The starting design is a 73-residue minibinder of three helices, modelled against a 4'-phosphopantetheinyl transferase domain-containing protein from Actinomycetota.

Target sequence: MRLAGRAARARPARGCAGRAGAVTERPAAPRWLVRGEDALPAGTRWLSPGEAARAAALVRPKRRTEYLLRRLAVKHTAAALTGRPVEVAALARIEVPNTPGGAPYVLLDGDPAGFDVSVTDRAGWAVCVTGRRVGCDLELVEPRSPAFVRDFLTPAEQRFVAARTPGDDRAAAANLIWSAKESALKLLGTGLRRDTRSVEVTAAAPGPDGWGTLAVRDAEGPPLSGWWRREGAFLLTVATAAPGPPPVALDPPGVLAAAAPRHSWLERPSPR

Starting design: MEGLTDEELEKILERMSELFEKRKAKGVDQITEDEAKDIVEEISDLSSDEIEEIIPGLIQYFYRLLREKGIAS

Predicted structure:
Amino acid sequence: MRLAGRAARARPARGCAGRAGAVTERPAAPRWLVRGEDALPAGTRWLSPGEAARAAALVRPKRRTEYLLRRLAVKHTAAALTGRPVEVAALARIEVPNTPGGAPYVLLDGDPAGFDVSVTDRAGWAVCVTGRRVGCDLELVEPRSPAFVRDFLTPAEQRFVAARTPGDDRAAAANLIWSAKESALKLLGTGLRRDTRSVEVTAAAPGPDGWGTLAVRDAEGPPLSGWWRREGAFLLTVATAAPGPPPVALDPPGVLAAAAPRHSWLERPSPR
Amino acid sequence: MEGLTDEELEKILERMSELFEKRKAKGVDQITEDEAKDIVEEISDLSSDEIEEIIPGLIQYFYRLLREKGIAS
């Protein structure tokens, strides 16, 4: 596994370069990939026994499909990182259980994989991010109510959203801030148990590669960093414990940009 | 909470409290989003999309109530 082929200029204030002995390590770029529902294998033989049992217990088809999609995204990520095949039997040997707190982790033939993952899904698409201490979140750009913005964002974040032009720009800003808070809280291992206003996000405009930076002030700990990008109707955020290079896709370019959201929840269900 | 009757919300919060206490007795100081979704699915007629919409607010409200009662920090 190649840790970092980085040029020396990537070593500003974060410590010593090198991987020998007691020197500090430079952060490797997070890796990520995207899978849509059309990639799901038929049947359950690509699942471990525990995964198959969990899928069977999810009686609502949308929830079951989302569970399966998250498993697929993580298994394909693990396969890409470890050089394992993606055939049915091989996928079954890449297990994705959850900690008691709900975070996924990876077992390869029963053994810990040696890397961390974060997985998220929205509108029929899943994203898996791997790295050391990462969180990720995938959102659709849709309007958020004024109450949502008021209740879950800090005053500075509310001003950031209010400064956007009404319409798509403001919706994107609200979803960006929300998604980045979700990613940060996932990294911290608390999820929504913590008040979302206990972390405060600042987001920079994207650079030429399409990634914008995130800075996260944590009221209870050291600051976090991260990256975000918009791809069509989707926003992807990735939180990291320290500054580092932008995420590197495991897919060919354009997969998420070409993704068509499955919009079942945009078609208003009948009220009960 | 949008889409839930007062009776449904009360039952959901009671179930979440019961689950939280079981988890806490085993040393786990939280419930997961999936567990909260399972509870809402069991008690209400909301669609999966409607549940996705309310879950963040429900979980935040639940933990605010627990903190007000001194049960969670």

All structures here are predicted, and the effect of each swap is inferred from those predictions rather than measured. From binder helix 2, D34, D38 and E41 form salt bridges with target R63. Along helix 3, P56, I59 and Y63 rest against target W178, L192 and R193, respectively. Each round alters the parent sequence, meaning the best design so far.

Round 1 makes the swap E8→S in helix 1. With it in place, predicted binding is weaker than for the parent sequence. E8 only grazes target R272, yet the serine variant cannot be placed on the target with confidence. So marginal a contact does not explain the loss.

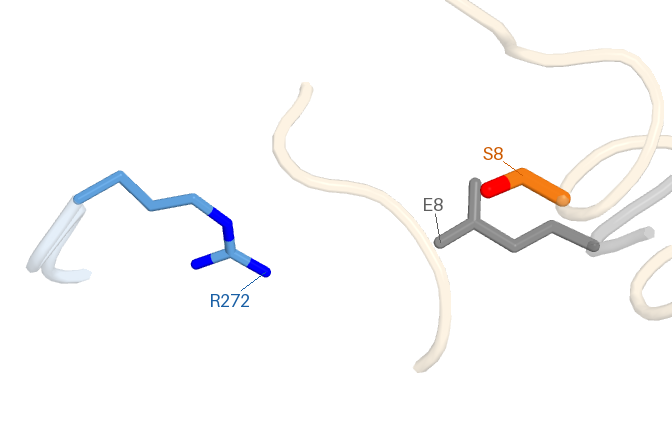
E8→S is shown with target R272, with the old side chain in gray, the new one in orange and the target in blue. Here and below, any dashes link polar atoms that lie close in one sampled model; a bond that most other predictions lack is treated as absent in the text.

Round 2 tries I51→E in helix 3. Of parent and variant, the better predicted binder is the variant. I51 brushes target R60, while E51 brushes target R63. Neither contact is substantial, but a negative charge plausibly suits this basic neighborhood better than a hydrocarbon does. E51 is carried forward.

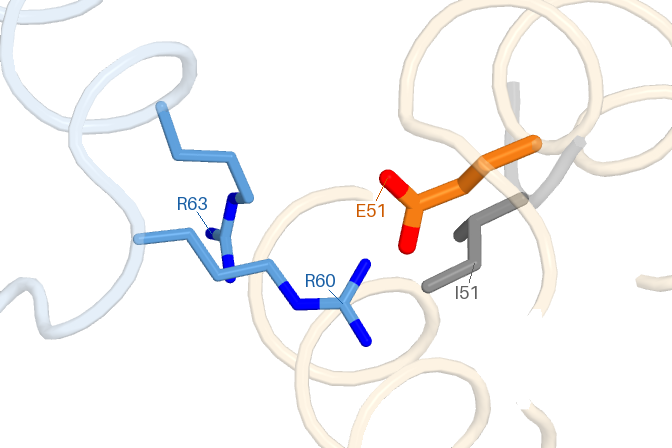
I51→E is shown with target R60 and R63.

Round 3 changes helix 3 by R64→D, and a large predicted impairment follows. R64 lies near the like charge of target R197, whereas D64 has no lasting partner. Relieving repulsion might seem helpful, but binder S48 and Q60 also lose their packing against target K62 and D195, respectively. These losses may outweigh a new contact between binder P56 and target F148.

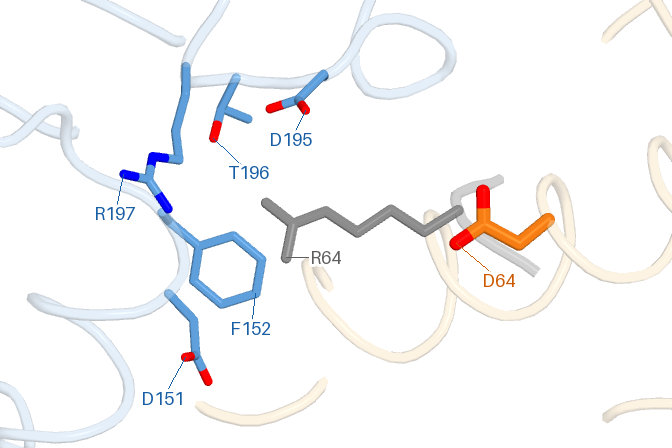
R64→D is shown with target D195, T196 and R197.

Round 4 combines Q30→N in the loop before helix 2, D34→E in helix 2 and G57→W in helix 3. This form is predicted to perform better than the parent sequence. The longer E34 keeps the salt bridges to target R63 and R70 and adds packing against R70, despite nearing target D121. N30 loosens the contact Q30 had with target G101, and W57, like the glycine, hardly reaches target F152. The binder shifts, pairing its D38 with target R54 and its E41 with target K62. No swap can be credited alone, and all three are kept.

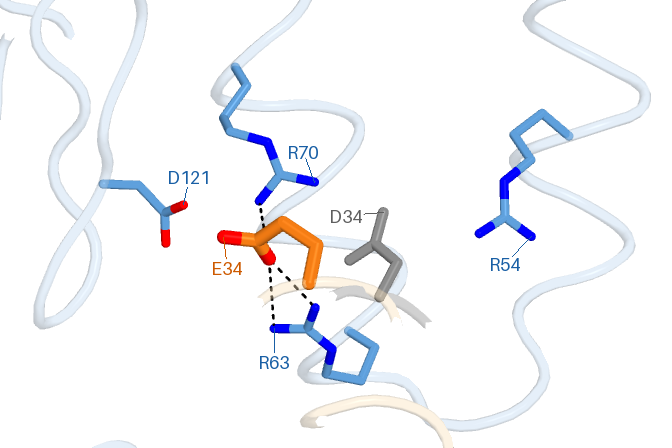
D34→E is shown with target R54, R63, R70 and D121.

Round 5 introduces E42→Y in helix 2, S47→N in the following loop and Y63→Q in helix 3. With these in place, computed binding is far weaker. In the parent, E42 skims target R60, S47 lies against target E267, and Y63 leans on target R193. The variant has no reliable placement. Losing an aromatic ring against arginine is one possible cause, but the swaps are not separated.

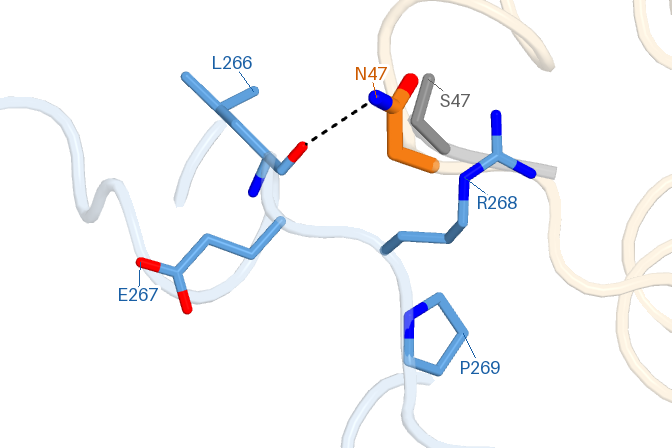
S47→N is shown with target L266, E267, R268 and P269.

Round 6 applies E51→I in helix 3. Of the two, the parent sequence is by far the better predicted binder. A faint contact with target K62 gives way to an equally faint one with target R60, the binder shifts, and its E34 loses packing against target R70. Together with round 2, this suggests that the charge at position 51 helps orient the binder with little direct contact.

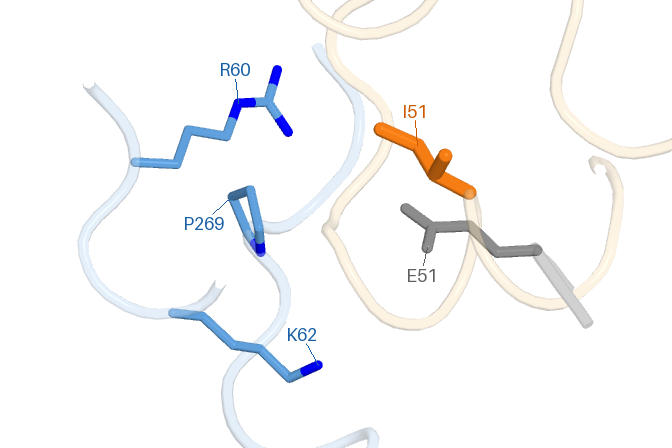
E51→I is shown with target R60, K62 and P269.

Round 7 changes helix 2 by E33→D, and predicted binding is enhanced. E33 touches target L192 but sits near the negative charge of target E182. Shorter by one methylene, D33 avoids that neighbor, nestles against target G191 and L192, and hydrogen bonds to the L192 backbone. Elsewhere, binder T32 meets target G102, and binder E52 gains a salt bridge to target R144. Less repulsion and a closer fit probably both contribute. D33 joins the parent sequence.

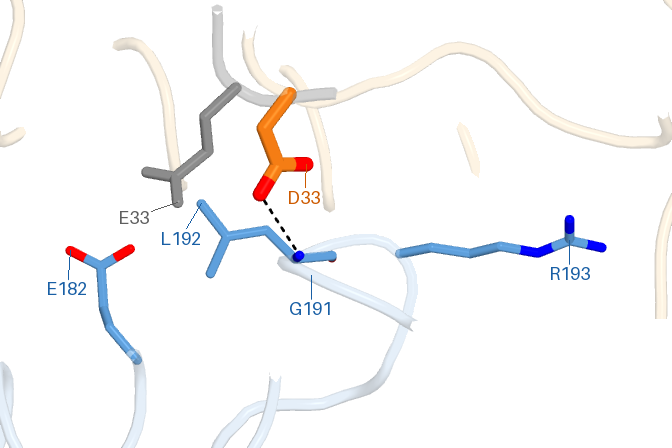
E33→D is shown with target E182, G191, L192 and R193.

Round 8 combines D33→R in helix 2 with E52→D and E53→A in helix 3. This form is predicted to perform worse than the parent sequence. R33 pairs with target E182 but gives up the backbone hydrogen bond to target L192. As the binder shifts, position 52 trades salt bridges with target R122 and R144 for one with K62, close to the target's acidic E66. Alanine loses the hold of E53 on target S145 and F148. The new ion pairs apparently fail to repay these losses.

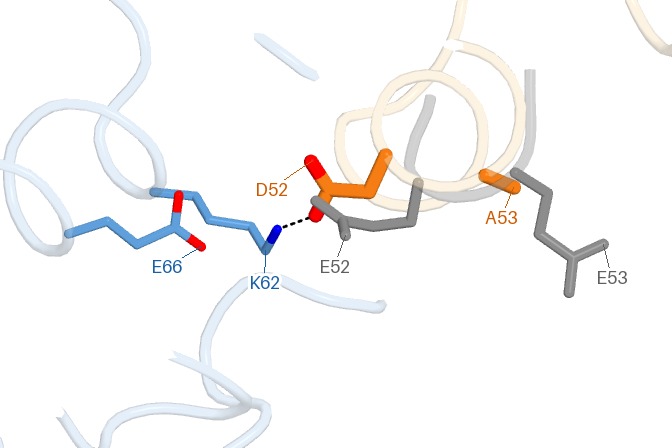
E52→D and E53→A are shown with target K62 and E66, with the old binder overlaid on the new pose.

Round 9 brings L46→F in the loop before helix 3, plus E53→Q and Q60→G within that helix. With these swaps, modelled binding is much weaker. L46 grazes target P269, whereas F46 finds no stable contact. Q53 hydrogen bonds to target E142 instead of S145. Glycine has no side chain to replace the bonds from Q60 to the backbone of target L192 and R194, and binder D33 loses its bond to that loop too. Several anchors thus loosen together, which may explain the size of the drop.

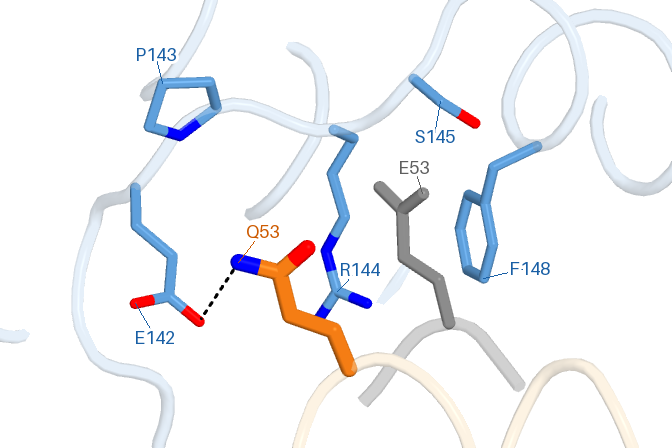
E53→Q is shown with target E142, S145 and F148.

Round 10 tests N30→Q in the loop before helix 2. Between parent and variant, neither is predicted to bind better. N30 lies against target R193, while Q30 hydrogen bonds to that residue and to the backbone of target G189. Lost hydrogen bonds from binder R23 and E42 may offset the gain. The parent sequence keeps N30.

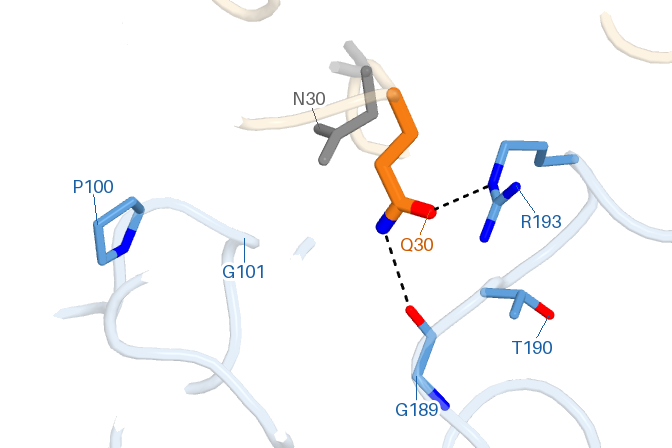
N30→Q is shown with target P100, G101, G189 and R193.

Round 11 changes the binder by D29→T in the same loop and by E52→V and E53→A in helix 3. Severe impairment is predicted. T29 loses only a slight contact with target R193. Valine reaches target W265 but cannot form the salt bridges of E52 with target R122 and R144, and A53 again leaves target S145 and F148. Removing the two neighboring glutamates seems the likeliest cause, though neither swap is tested alone.

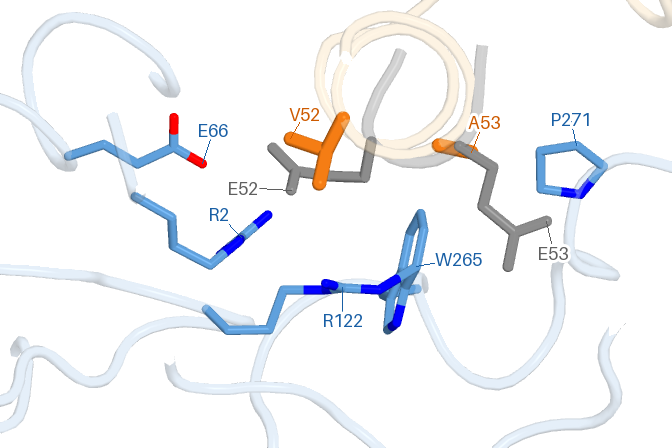
E52→V and E53→A are shown with target R122 and W265, with the old binder overlaid on the new pose.

Round 12 places E52→D, I59→F and Y63→F in helix 3. This form is expected to perform worse than the parent sequence. The phenylalanines preserve packing against target L192 and R193. D52, however, leaves target R122 and R144 for K62, and in the shifted pose binder D33 loses its hydrogen bond to target L192. Either the shorter acid or the altered hydrophobic side chains could drive that movement.

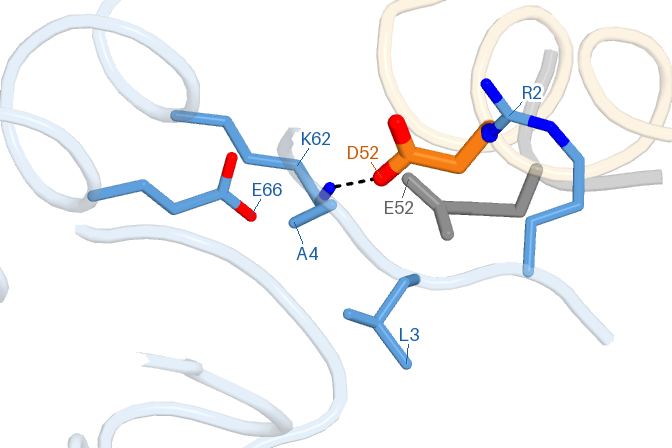
E52→D is shown with target K62 and E66, with the old binder overlaid on the new pose.

Round 13 joins S48→D and E52→D in helix 3 with A72→L near the C terminus. With these in place, predicted binding is about the same as for the parent sequence, which is retained. D48 exchanges a hydrogen bond to target R122 for a salt bridge to target K62. D52 keeps the bridge to target R122 but not the one to R144, and L72 reaches target R193 where alanine had no steady partner. Aspartate at 52 is therefore tolerable in this company, perhaps because the added contacts compensate.

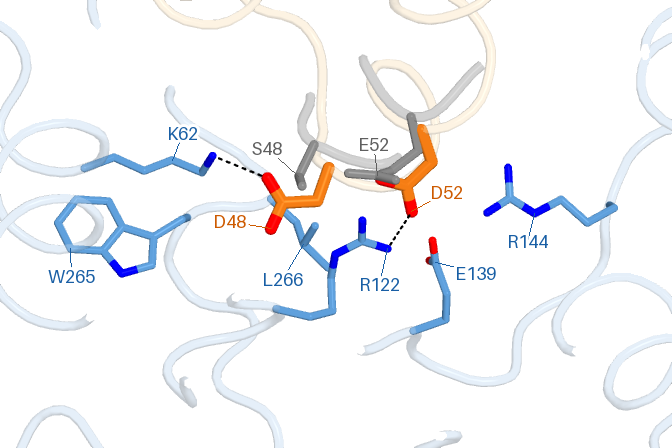
E52→D and S48→D are shown with target K62, R122, R144 and L266.

Round 14 tries D45→M in the loop before helix 3, with P56→F and Y63→Q in the helix. Of the two sequences, the parent is predicted to bind far better. Its D45 pairs with target R272, its P56 fits among target F148, F152, W178 and L192, and its Y63 rests on target R193. The variant yields no trustworthy pose. Phenylalanine may crowd the hydrophobic site, but the lost charge or tyrosine ring could matter as much.

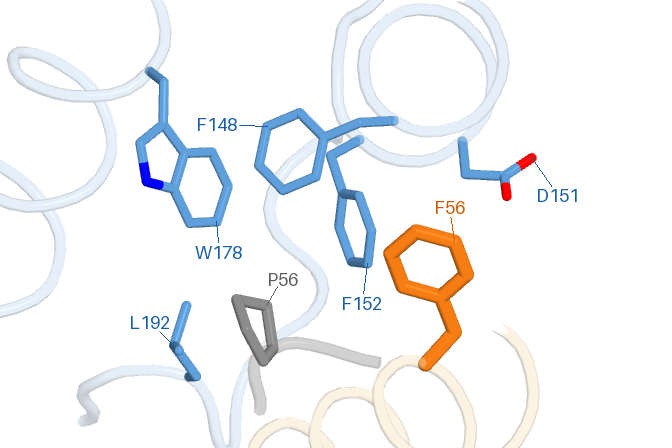
P56→F is shown with target F148, F152, W178 and L192, with the variant overlaid on the parent's pose.

The best design overall comes from round 7. It carries Q30→N, E33→D, D34→E, I51→E and G57→W, has a confidently modelled interface, and is predicted to bind far better than the start.

Final design: MEGLTDEELEKILERMSELFEKRKAKGVDNITDEEAKDIVEEISDLSSDEEEEIIPWLIQYFYRLLREKGIAS

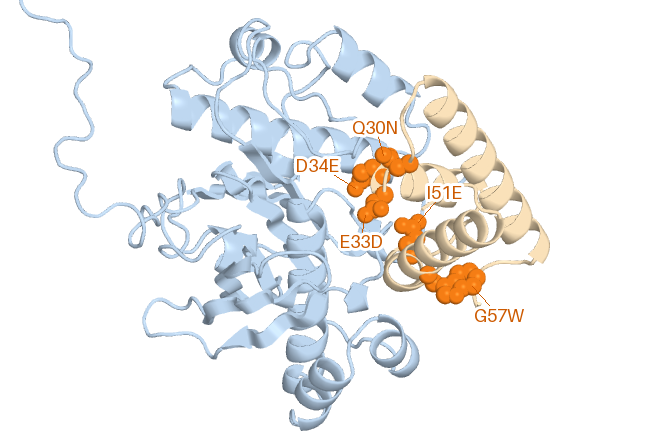
The final complex is shown with the target in pale blue, the binder in pale orange and the side chains that differ from the start as orange spheres.

The predictions favor a binder that offers acids to this target's basic surface. Binder E34, D38, E41 and E51 together engage target R54, K62, R63 and R70, while binder E52 bridges target R122 and R144, and binder E53 hydrogen bonds to target S145. Single swaps give the firmest guidance: glutamate over isoleucine at 51, aspartate over glutamate at 33, arginine over aspartate at 64, and either amide at 30.

Contacts and combined swaps more tentatively favor a compact proline at 56 against the target's aromatic patch, a hydrophobic side chain at 59, glutamine at 60 to bond with the target backbone, and an aromatic ring at 63 against target R193. They argue against stripping the acids from 52 and 53, and against giving up hydrogen bonds to the loop around target L192 for the sake of a new salt bridge.